Student: What is the starting design, and how does it sit on its target?

Tutor: It is a 91-residue minibinder against archaeal translation initiation factor 1A.

Student: The target sequence is: MKRKQQHKPIKHNASAEQPQFLRLPKSNEVLGIVIQRLANKHFYVKCSDGKVRLCRMPGSFKFKKMWVRENSIVIVEIPPIQGNIKGEIVYSYNDVGKSKLEERKLLDFVNLL

The starting binder is: QRKITKKDLKELTKIADTMLEVVDDYKNGGGKTAWVKDFSKKDFKEMMDLLFEIAEDLIAEVLSENKKNKDFRKVLNKFSIADKKKEKILN

Backbone model:
């Protein structure tokens, strides 16, 4: 089997790779795919637990390089009230993160829900 | 209060159209929001309320300065129609 490029230019990072760079959902969180942008930082998200939620992205721009659009893969925090239909987007994956999730078979819900 | 923009009208229209889609798909099944077909009446009502809450903040910012704006009145009418259809399902 031919490997795709293993030799990359040396990066300026102090460490080569961190064991925790792939953010995964916590116990009160689920994975989701954004199916529709609505307005005012709100989105419909199809979640890995089989539910579709109306989710907001917080007003603070803590994650300035983290943008959300249709087909984005996100982490949704489930609130204690109305958690069947409501959520909060707390993380959005880039292409590298999506590839790692797919490698771990965590994105199967996208096609089967 | 401020003057309503084209961006505001686009966003309000999208929310209103979504509410109309959710109501129709809940009643009939199928459609773009077919995932609502399995909602309880409680969850359906709460979803419709949450959608309208998103629009309420923007409507409140522009309402008094734009009462005669033809496009704004058209969007408000869509919200009224969606609310009437929702109430018919809940009653």
């Amino acid at each position: 089997m031919k490997r795709k490029q293993q030799h990359k230019p040396i990066k300026h990072n102090a460490s080569a790779e961190q064991p925790q760079f792939l953010r995964l959902p916590k116990s009160n969180e689920v994975l989701g795919i954004v199916i529709q942008r609505l307005a005012n930082k709100h989105f419909y998200v199809k979640c890995s637990d089989g539910k579709v939620r109306l989710c907001r992205m917080p007003g603070s721009f803590k994650f300035k390089k983290m943008w959300v659009r249709e087909n984005s893969i996100v982490i949704v925090e489930i609130p204690p009230i109305q958690g069947n239909i409501k959520g909060e987007i707390v993380y959005s994956y880039n292409d590298v993160g999506k590839s790692k999730l797919e490698e771990r078979k965590l994105l199967d819900f996208v096609n089967l829900l | 209060q401020r003057k309503i923009t084209k961006k505001d009208l686009k966003e309000l229209t999208k929310i209103a159209d979504t509410m109309l889609e959710v109501v129709d798909d809940y009643k009939n099944g199928g459609g773009k929001t077919a995932w609502v077909k399995d909602f309880s009446k409680k969850d359906f009502k709460e979803m419709m309320d949450l959608l309208f809450e998103i629009a309420e903040d923007l409507i409140a910012e522009v309402l008094s300065e734009n009462k005669k704006n033809k496009d704004f009145r058209k969007v408000l009418n869509k919200f009224s129609i969606a609310d009437k259809k929702k109430e018919k399902i809940l009653n």

Tutor: Every structure and outcome here is a computer prediction, with no binding measurements behind it. The binder lies across the target's strands and nearby loops. Its first helix meets target residues Gln36 to Ala39, its second sets Trp35 against the target's Tyr44 and Val52, and its third covers the target's His42, Leu54, Ile85 and Lys86. We compare each variant with the parent sequence, the best design so far.

Student: All the changes are in the binder. What about Ile15 to Leu with Leu58 to Glu?

Tutor: Ile15 rests on the target's Ala39, while Leu58 has no lasting contact. The pair is expected to help and enters the parent sequence. Leu15 grazes the target's Leu38, Glu58 stays free, and binder Val22 and Leu50 gain contacts with the target's Tyr44 and Leu54. The helices may settle better, though neither change can be credited alone.

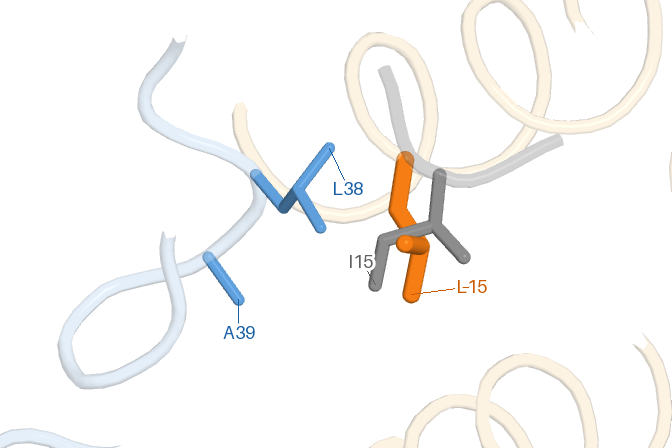
Ile15 to Leu near target Leu38 and Ala39, with the old side chain gray, the new one orange and target residues blue. The close-ups each come from a single predicted structure, whose polar contacts are dashed; the text counts only contacts that most of the models share.

Student: And Phe39 to His with Ile54 to His?

Tutor: Phe39 touches the target's Ile85, and Ile54 its His42 and Leu54. The modelled interaction gets much weaker, with no reliable placement of the binder. Polar rings may suit these greasy contacts poorly.

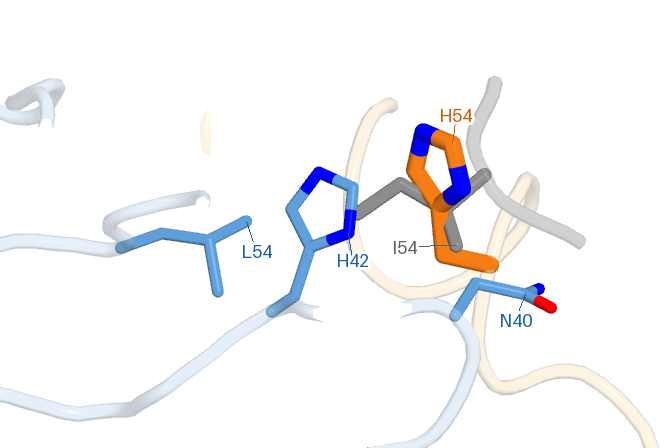
Ile54 to His beside target Asn40, His42 and Leu54.

Student: Suppose Glu46 to Asp and Ile54 to Val?

Tutor: Glu46 leans on the target's Ile85, and Ile54 spans its His42 and Leu54. This is expected to hurt badly. Asp46 hardly reaches Ile85, Val54 keeps only His42, and the binder shifts, losing hydrogen bonds to the target's Gln36 and Arg37. Reach seems to matter, since each side chain is just one carbon shorter.

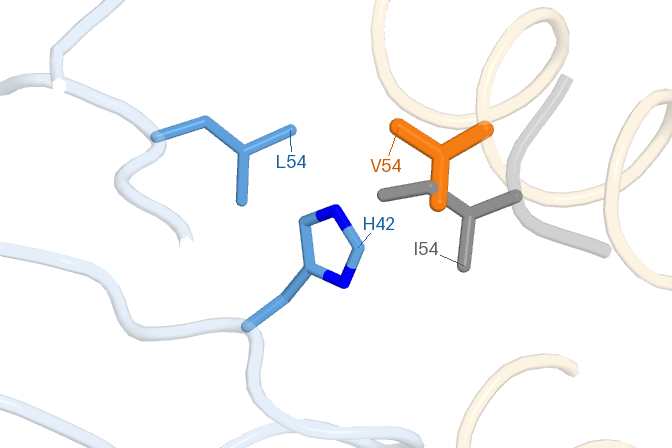
Ile54 to Val beside target His42 and Leu54.

Student: What of Met47 to Ile with Ile54 to Lys?

Tutor: Met47 nestles among the target's Tyr44, Leu54 and Ile85, while Ile54 covers the adjoining patch. The variant comes out far behind in the prediction and lacks a dependable pose. Branching at 47 may fit badly, or lysine may bury a charge.

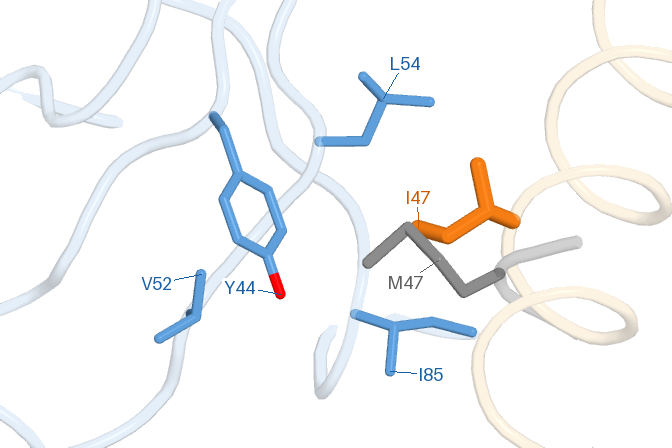
Met47 to Ile among target Tyr44, Val52, Leu54 and Ile85.

Student: How about Leu15 to Gln and Glu46 to Leu?

Tutor: Leu15 skims the target's Leu38, and Glu46 lies on its Ile85. Together the changes are expected to reduce affinity sharply. Yet Gln15 sits against Leu38, and Leu46 meets both Ile85 and the target's Gln82, so the contacts don't explain the loss.

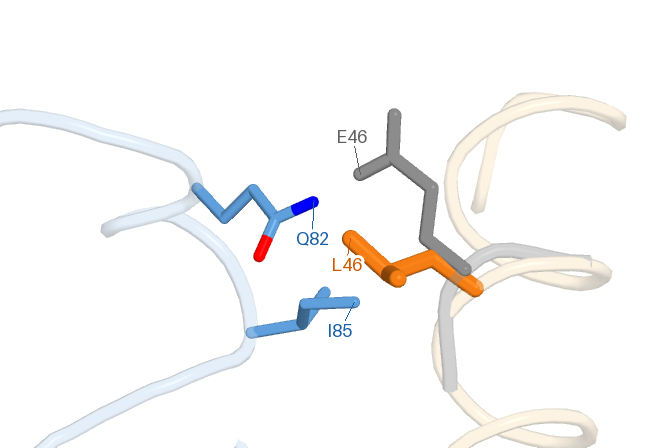
Glu46 to Leu near target Gln82 and Ile85.

Student: And Leu15 to Ile with Leu50 to Arg?

Tutor: Leu15 has that light touch, while Leu50 presses on the target's Leu54, Ile85 and Lys86. This is predicted to be very harmful, leaving the binder's position uncertain. Ile15 was present in the starting design, so I suspect the arginine, which brings positive charge toward Lys86.

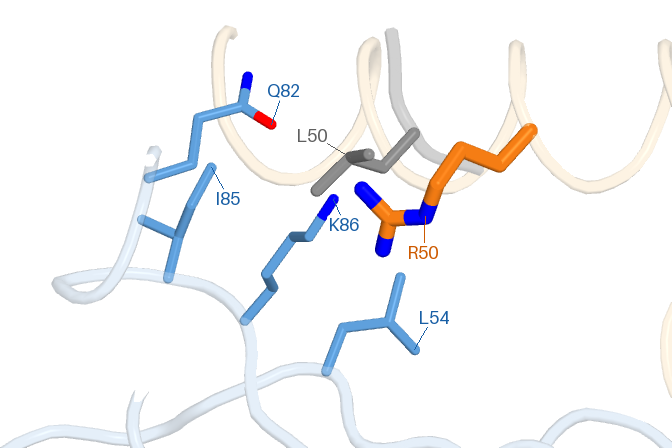
Leu50 to Arg, overlaid on the parent's pose, near target Leu54, Gln82, Ile85 and Lys86.

Student: What happens with Thr33 to Gln and Met47 to Tyr?

Tutor: Thr33, in a loop, brushes the target's Gln36, and Met47 lies between its Tyr44, Leu54 and Ile85. The modelled interaction weakens greatly, and no trustworthy pose emerges. A rigid ring may not fit where methionine can bend.

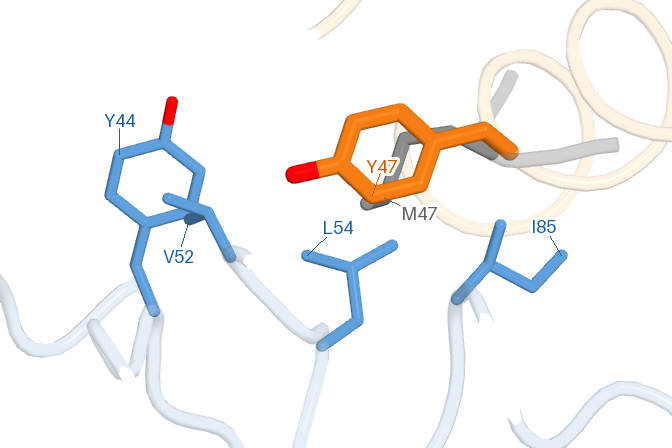
Met47 to Tyr among target Tyr44, Val52, Leu54 and Ile85.

Student: Take Asp43 to Asn, Glu46 to Pro and Leu50 to Trp.

Tutor: All three original residues touch the target's Ile85. The combination is expected to hurt severely, with no clear docking. Proline can disrupt a helix and tryptophan may crowd the surface, but their effects can't be separated.

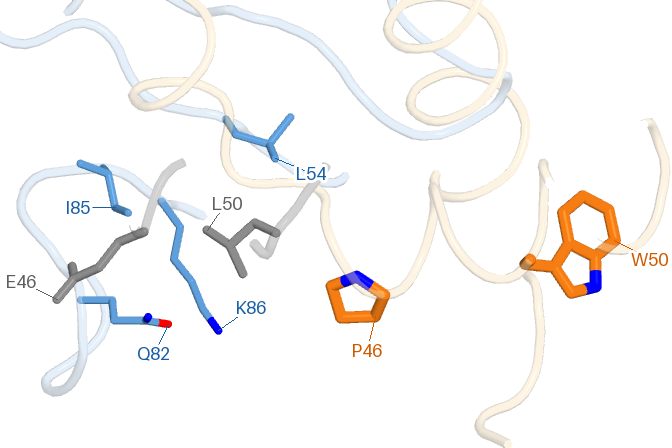
Leu50 to Trp and Glu46 to Pro, overlaid on the parent's pose, near target Leu54, Gln82, Ile85 and Lys86.

Student: What about Glu11 to Asp with Leu50 to Glu?

Tutor: Glu11 forms a salt bridge with the target's Arg37, and Leu50 covers its Leu54, Ile85 and Lys86. The pair falls far behind in the prediction. Asp11 keeps its bridge, and Glu50 gains one with Lys86 but loses Ile85. A charge pair apparently can't replace that hydrophobic contact.

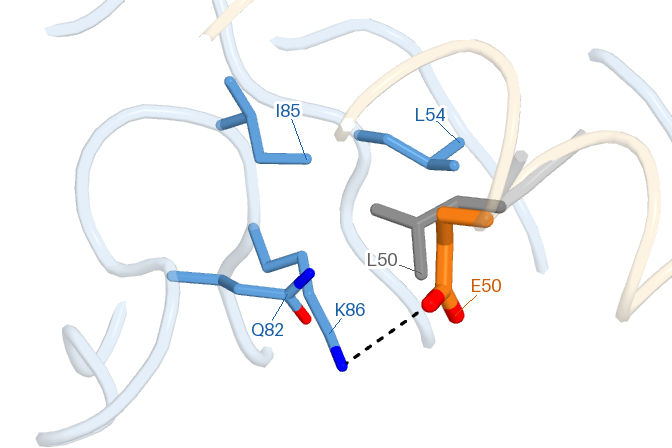
Leu50 to Glu near target Leu54, Gln82, Ile85 and Lys86.

Student: And Asp43 to Glu with Leu51 to Ala?

Tutor: Asp43 contacts the target's Ile85, and Leu51 its Leu54. This variant comes out ahead in the prediction and becomes the parent sequence. Glu43 makes no lasting contact, while Ala51 grazes the target's Leu38, Tyr44 and Leu54. On the first helix, Leu15 settles onto Leu38, and Glu21 takes over from Thr18 in hydrogen bonding to the target's Gln36. A smaller residue at 51 may let the helices reseat, though it isn't tested alone.

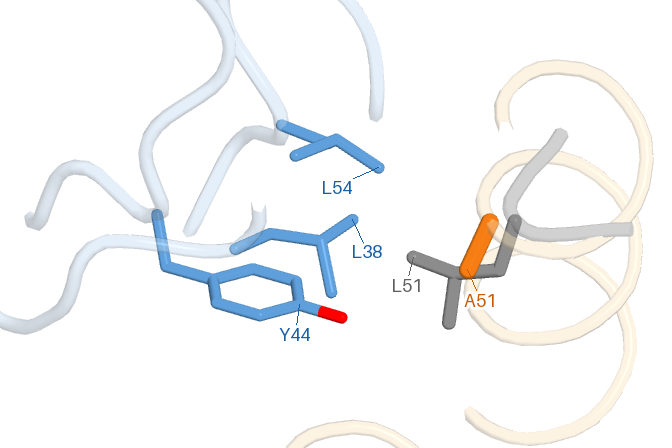
Leu51 to Ala facing target Leu38, Tyr44 and Leu54.

Student: How do Glu11 to Arg, Glu21 to Pro and Glu58 to Leu fare?

Tutor: These glutamates respectively pair with the target's Arg37, hydrogen bond to its Gln36 and skim its Ala39. Replacing them is predicted to be very harmful, and the pose becomes unreliable. Arg11 would face a like charge, and Pro21 could kink the first helix.

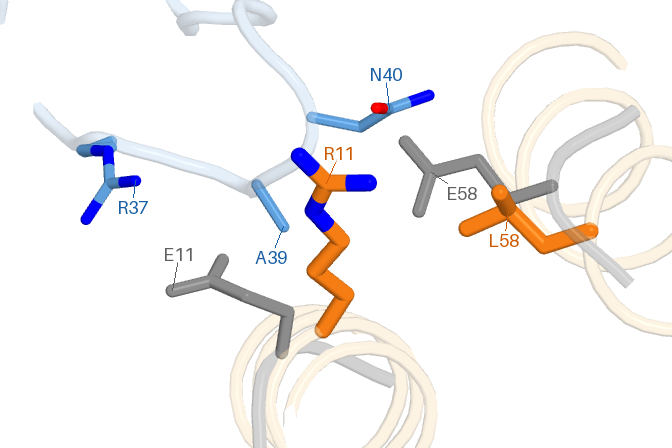
Glu11 to Arg and Glu58 to Leu near target Arg37, Ala39 and Asn40.

Student: What about Gln1 to Asn and Lys14 to Arg?

Tutor: Gln1 has no stable contact, and Lys14 lies against the target's Arg37 despite their matching charges. The pair is predicted to be harmless but no better, so it isn't kept. Asn1 stays free and Arg14 repeats lysine's contacts, which probably explains the tie.

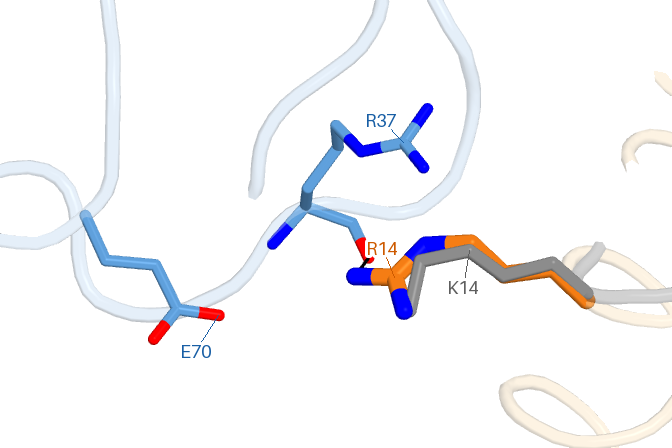
Lys14 to Arg near target Arg37 and Glu70.

Student: And Glu11 to Ala with Leu50 to Ile?

Tutor: Glu11 holds the bridge to the target's Arg37, and Leu50 now touches its Ile85 and Lys86. The modelled interaction gets weaker. Ile50 keeps both contacts and adds the target's Leu54, but Ala11 loses the bridge and binder Lys14 leaves Arg37. That points toward the missing acid, without clearing the isoleucine.

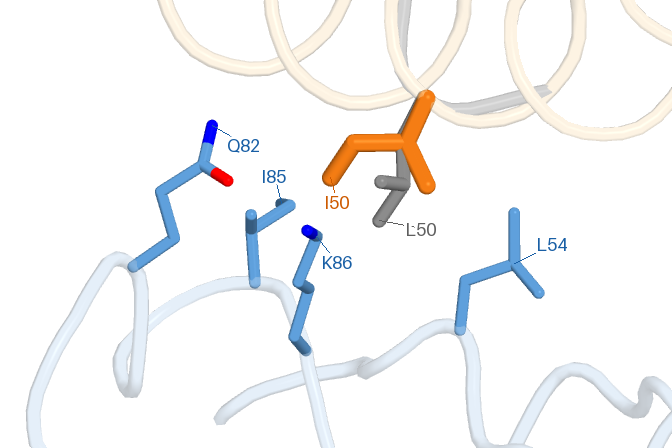
Leu50 to Ile near target Leu54, Gln82, Ile85 and Lys86.

Student: Suppose Phe39 to Leu with Asn69 to Asp?

Tutor: Phe39 now rests on the target's Val52, and Asn69 has no regular partner. The variant comes out about level in the prediction, so the parent sequence stays. Neither new residue holds a contact, suggesting that the ring is dispensable, perhaps because binder Val22 and Glu43 pick up contacts instead.

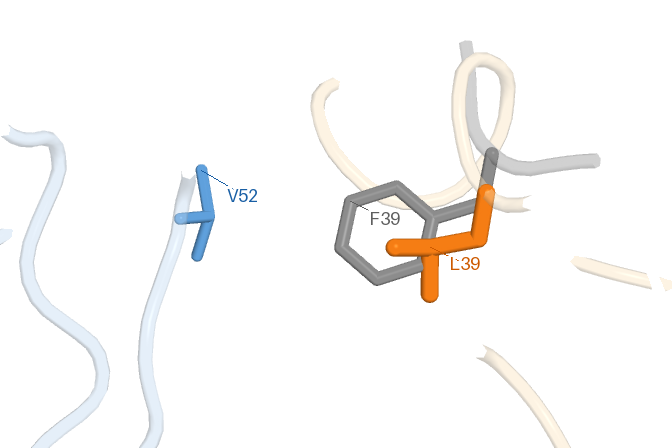
Phe39 to Leu near target Val52.

Student: What of Met19 to Gln and Ile54 to Thr?

Tutor: Met19 only brushes the target's Leu38, whereas Ile54 sits on its His42 and Leu54. These changes are expected to reduce affinity greatly, and no convincing pose remains. Both add polarity, and threonine probably lacks isoleucine's reach too.

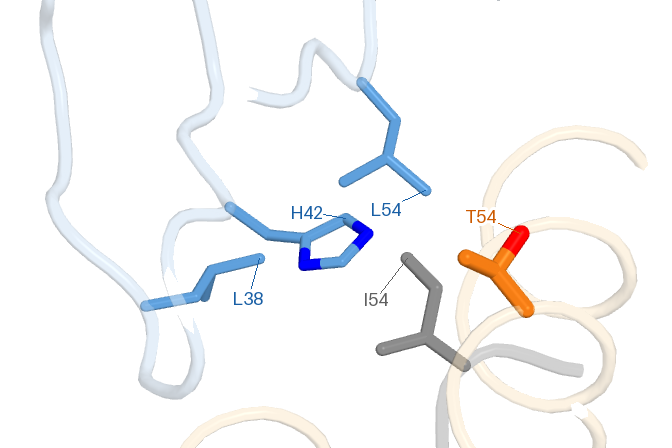
Ile54 to Thr near target Leu38, His42 and Leu54.

Student: And Met47 to Tyr with Glu58 to Met?

Tutor: Met47 now meets the target's Tyr44, Arg53 and Leu54, and Glu58 skims its Ala39. This is expected to hurt a great deal, again without a settled pose. Tyrosine has now fared badly alongside two different changes, strengthening the suspicion that it doesn't fit.

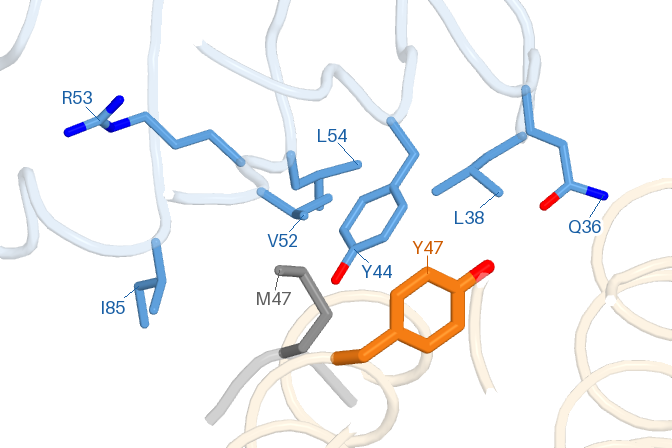
Met47 to Tyr amid target residues including Tyr44, Arg53, Leu54 and Ile85.

Student: How about Lys14 to Arg, Thr18 to Val and Gly30 to Lys?

Tutor: Lys14 lies on the target's Arg37, Thr18 touches its Leu38, and Gly30 has no steady contact. The set is expected to enhance affinity and is kept. Arg14 hydrogen bonds to Arg37's backbone and forms a salt bridge with the target's Glu70. Val18 rests on the target's Gln36 and Leu38, although Gln36 loses its hydrogen bonds to binder Glu21 and Trp35. Lys30 stays free. Arg14 brought no gain earlier, so valine's greasier surface may matter, directly or by positioning the arginine.

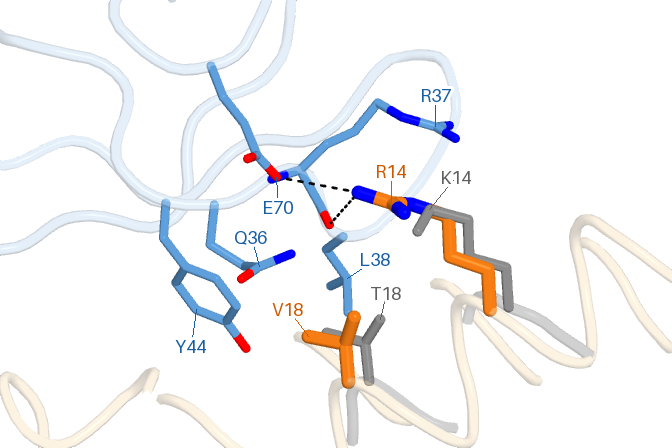
Thr18 to Val and Lys14 to Arg near target Gln36, Arg37, Leu38, Tyr44 and Glu70.

Student: Which design is best overall?

Tutor: That one, which comes out far ahead of the start in the prediction, with a confidently modelled interface. Its sequence is: QRKITKKDLKELTRLADVMLEVVDDYKNGKGKTAWVKDFSKKEFKEMMDLAFEIAEDEIAEVLSENKKNKDFRKVLNKFSIADKKKEKILN

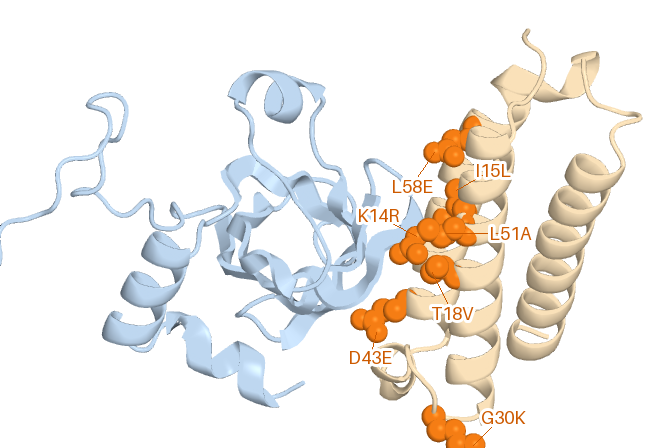
The final complex, with the target pale blue, the binder pale orange and side chains differing from the start as orange spheres.

Student: So what does this target want from a binder?

Tutor: The predictions favor well-fitted hydrophobic side chains on the third helix: flexible Met47 among the target's Tyr44, Leu54 and Ile85, Leu50 on its Ile85 and Lys86, and Ile54 on its His42 and Leu54. Binder Glu46 also covers Ile85, and small Ala51 seems to suit the fit. Binder Trp35, never varied, covers the target's Ile35, Tyr44 and Val52.

On the first helix, they favor nonpolar Leu15 and Val18 over the target's Leu38, an acid at 11 for its Arg37, and Arg14 reaching its Glu70.

They disfavor charge or great bulk at binder position 50, tyrosine at 47, shorter or polar residues at 54, and proline within the contacting helices. Since changes always came in groups, each preference remains an inference.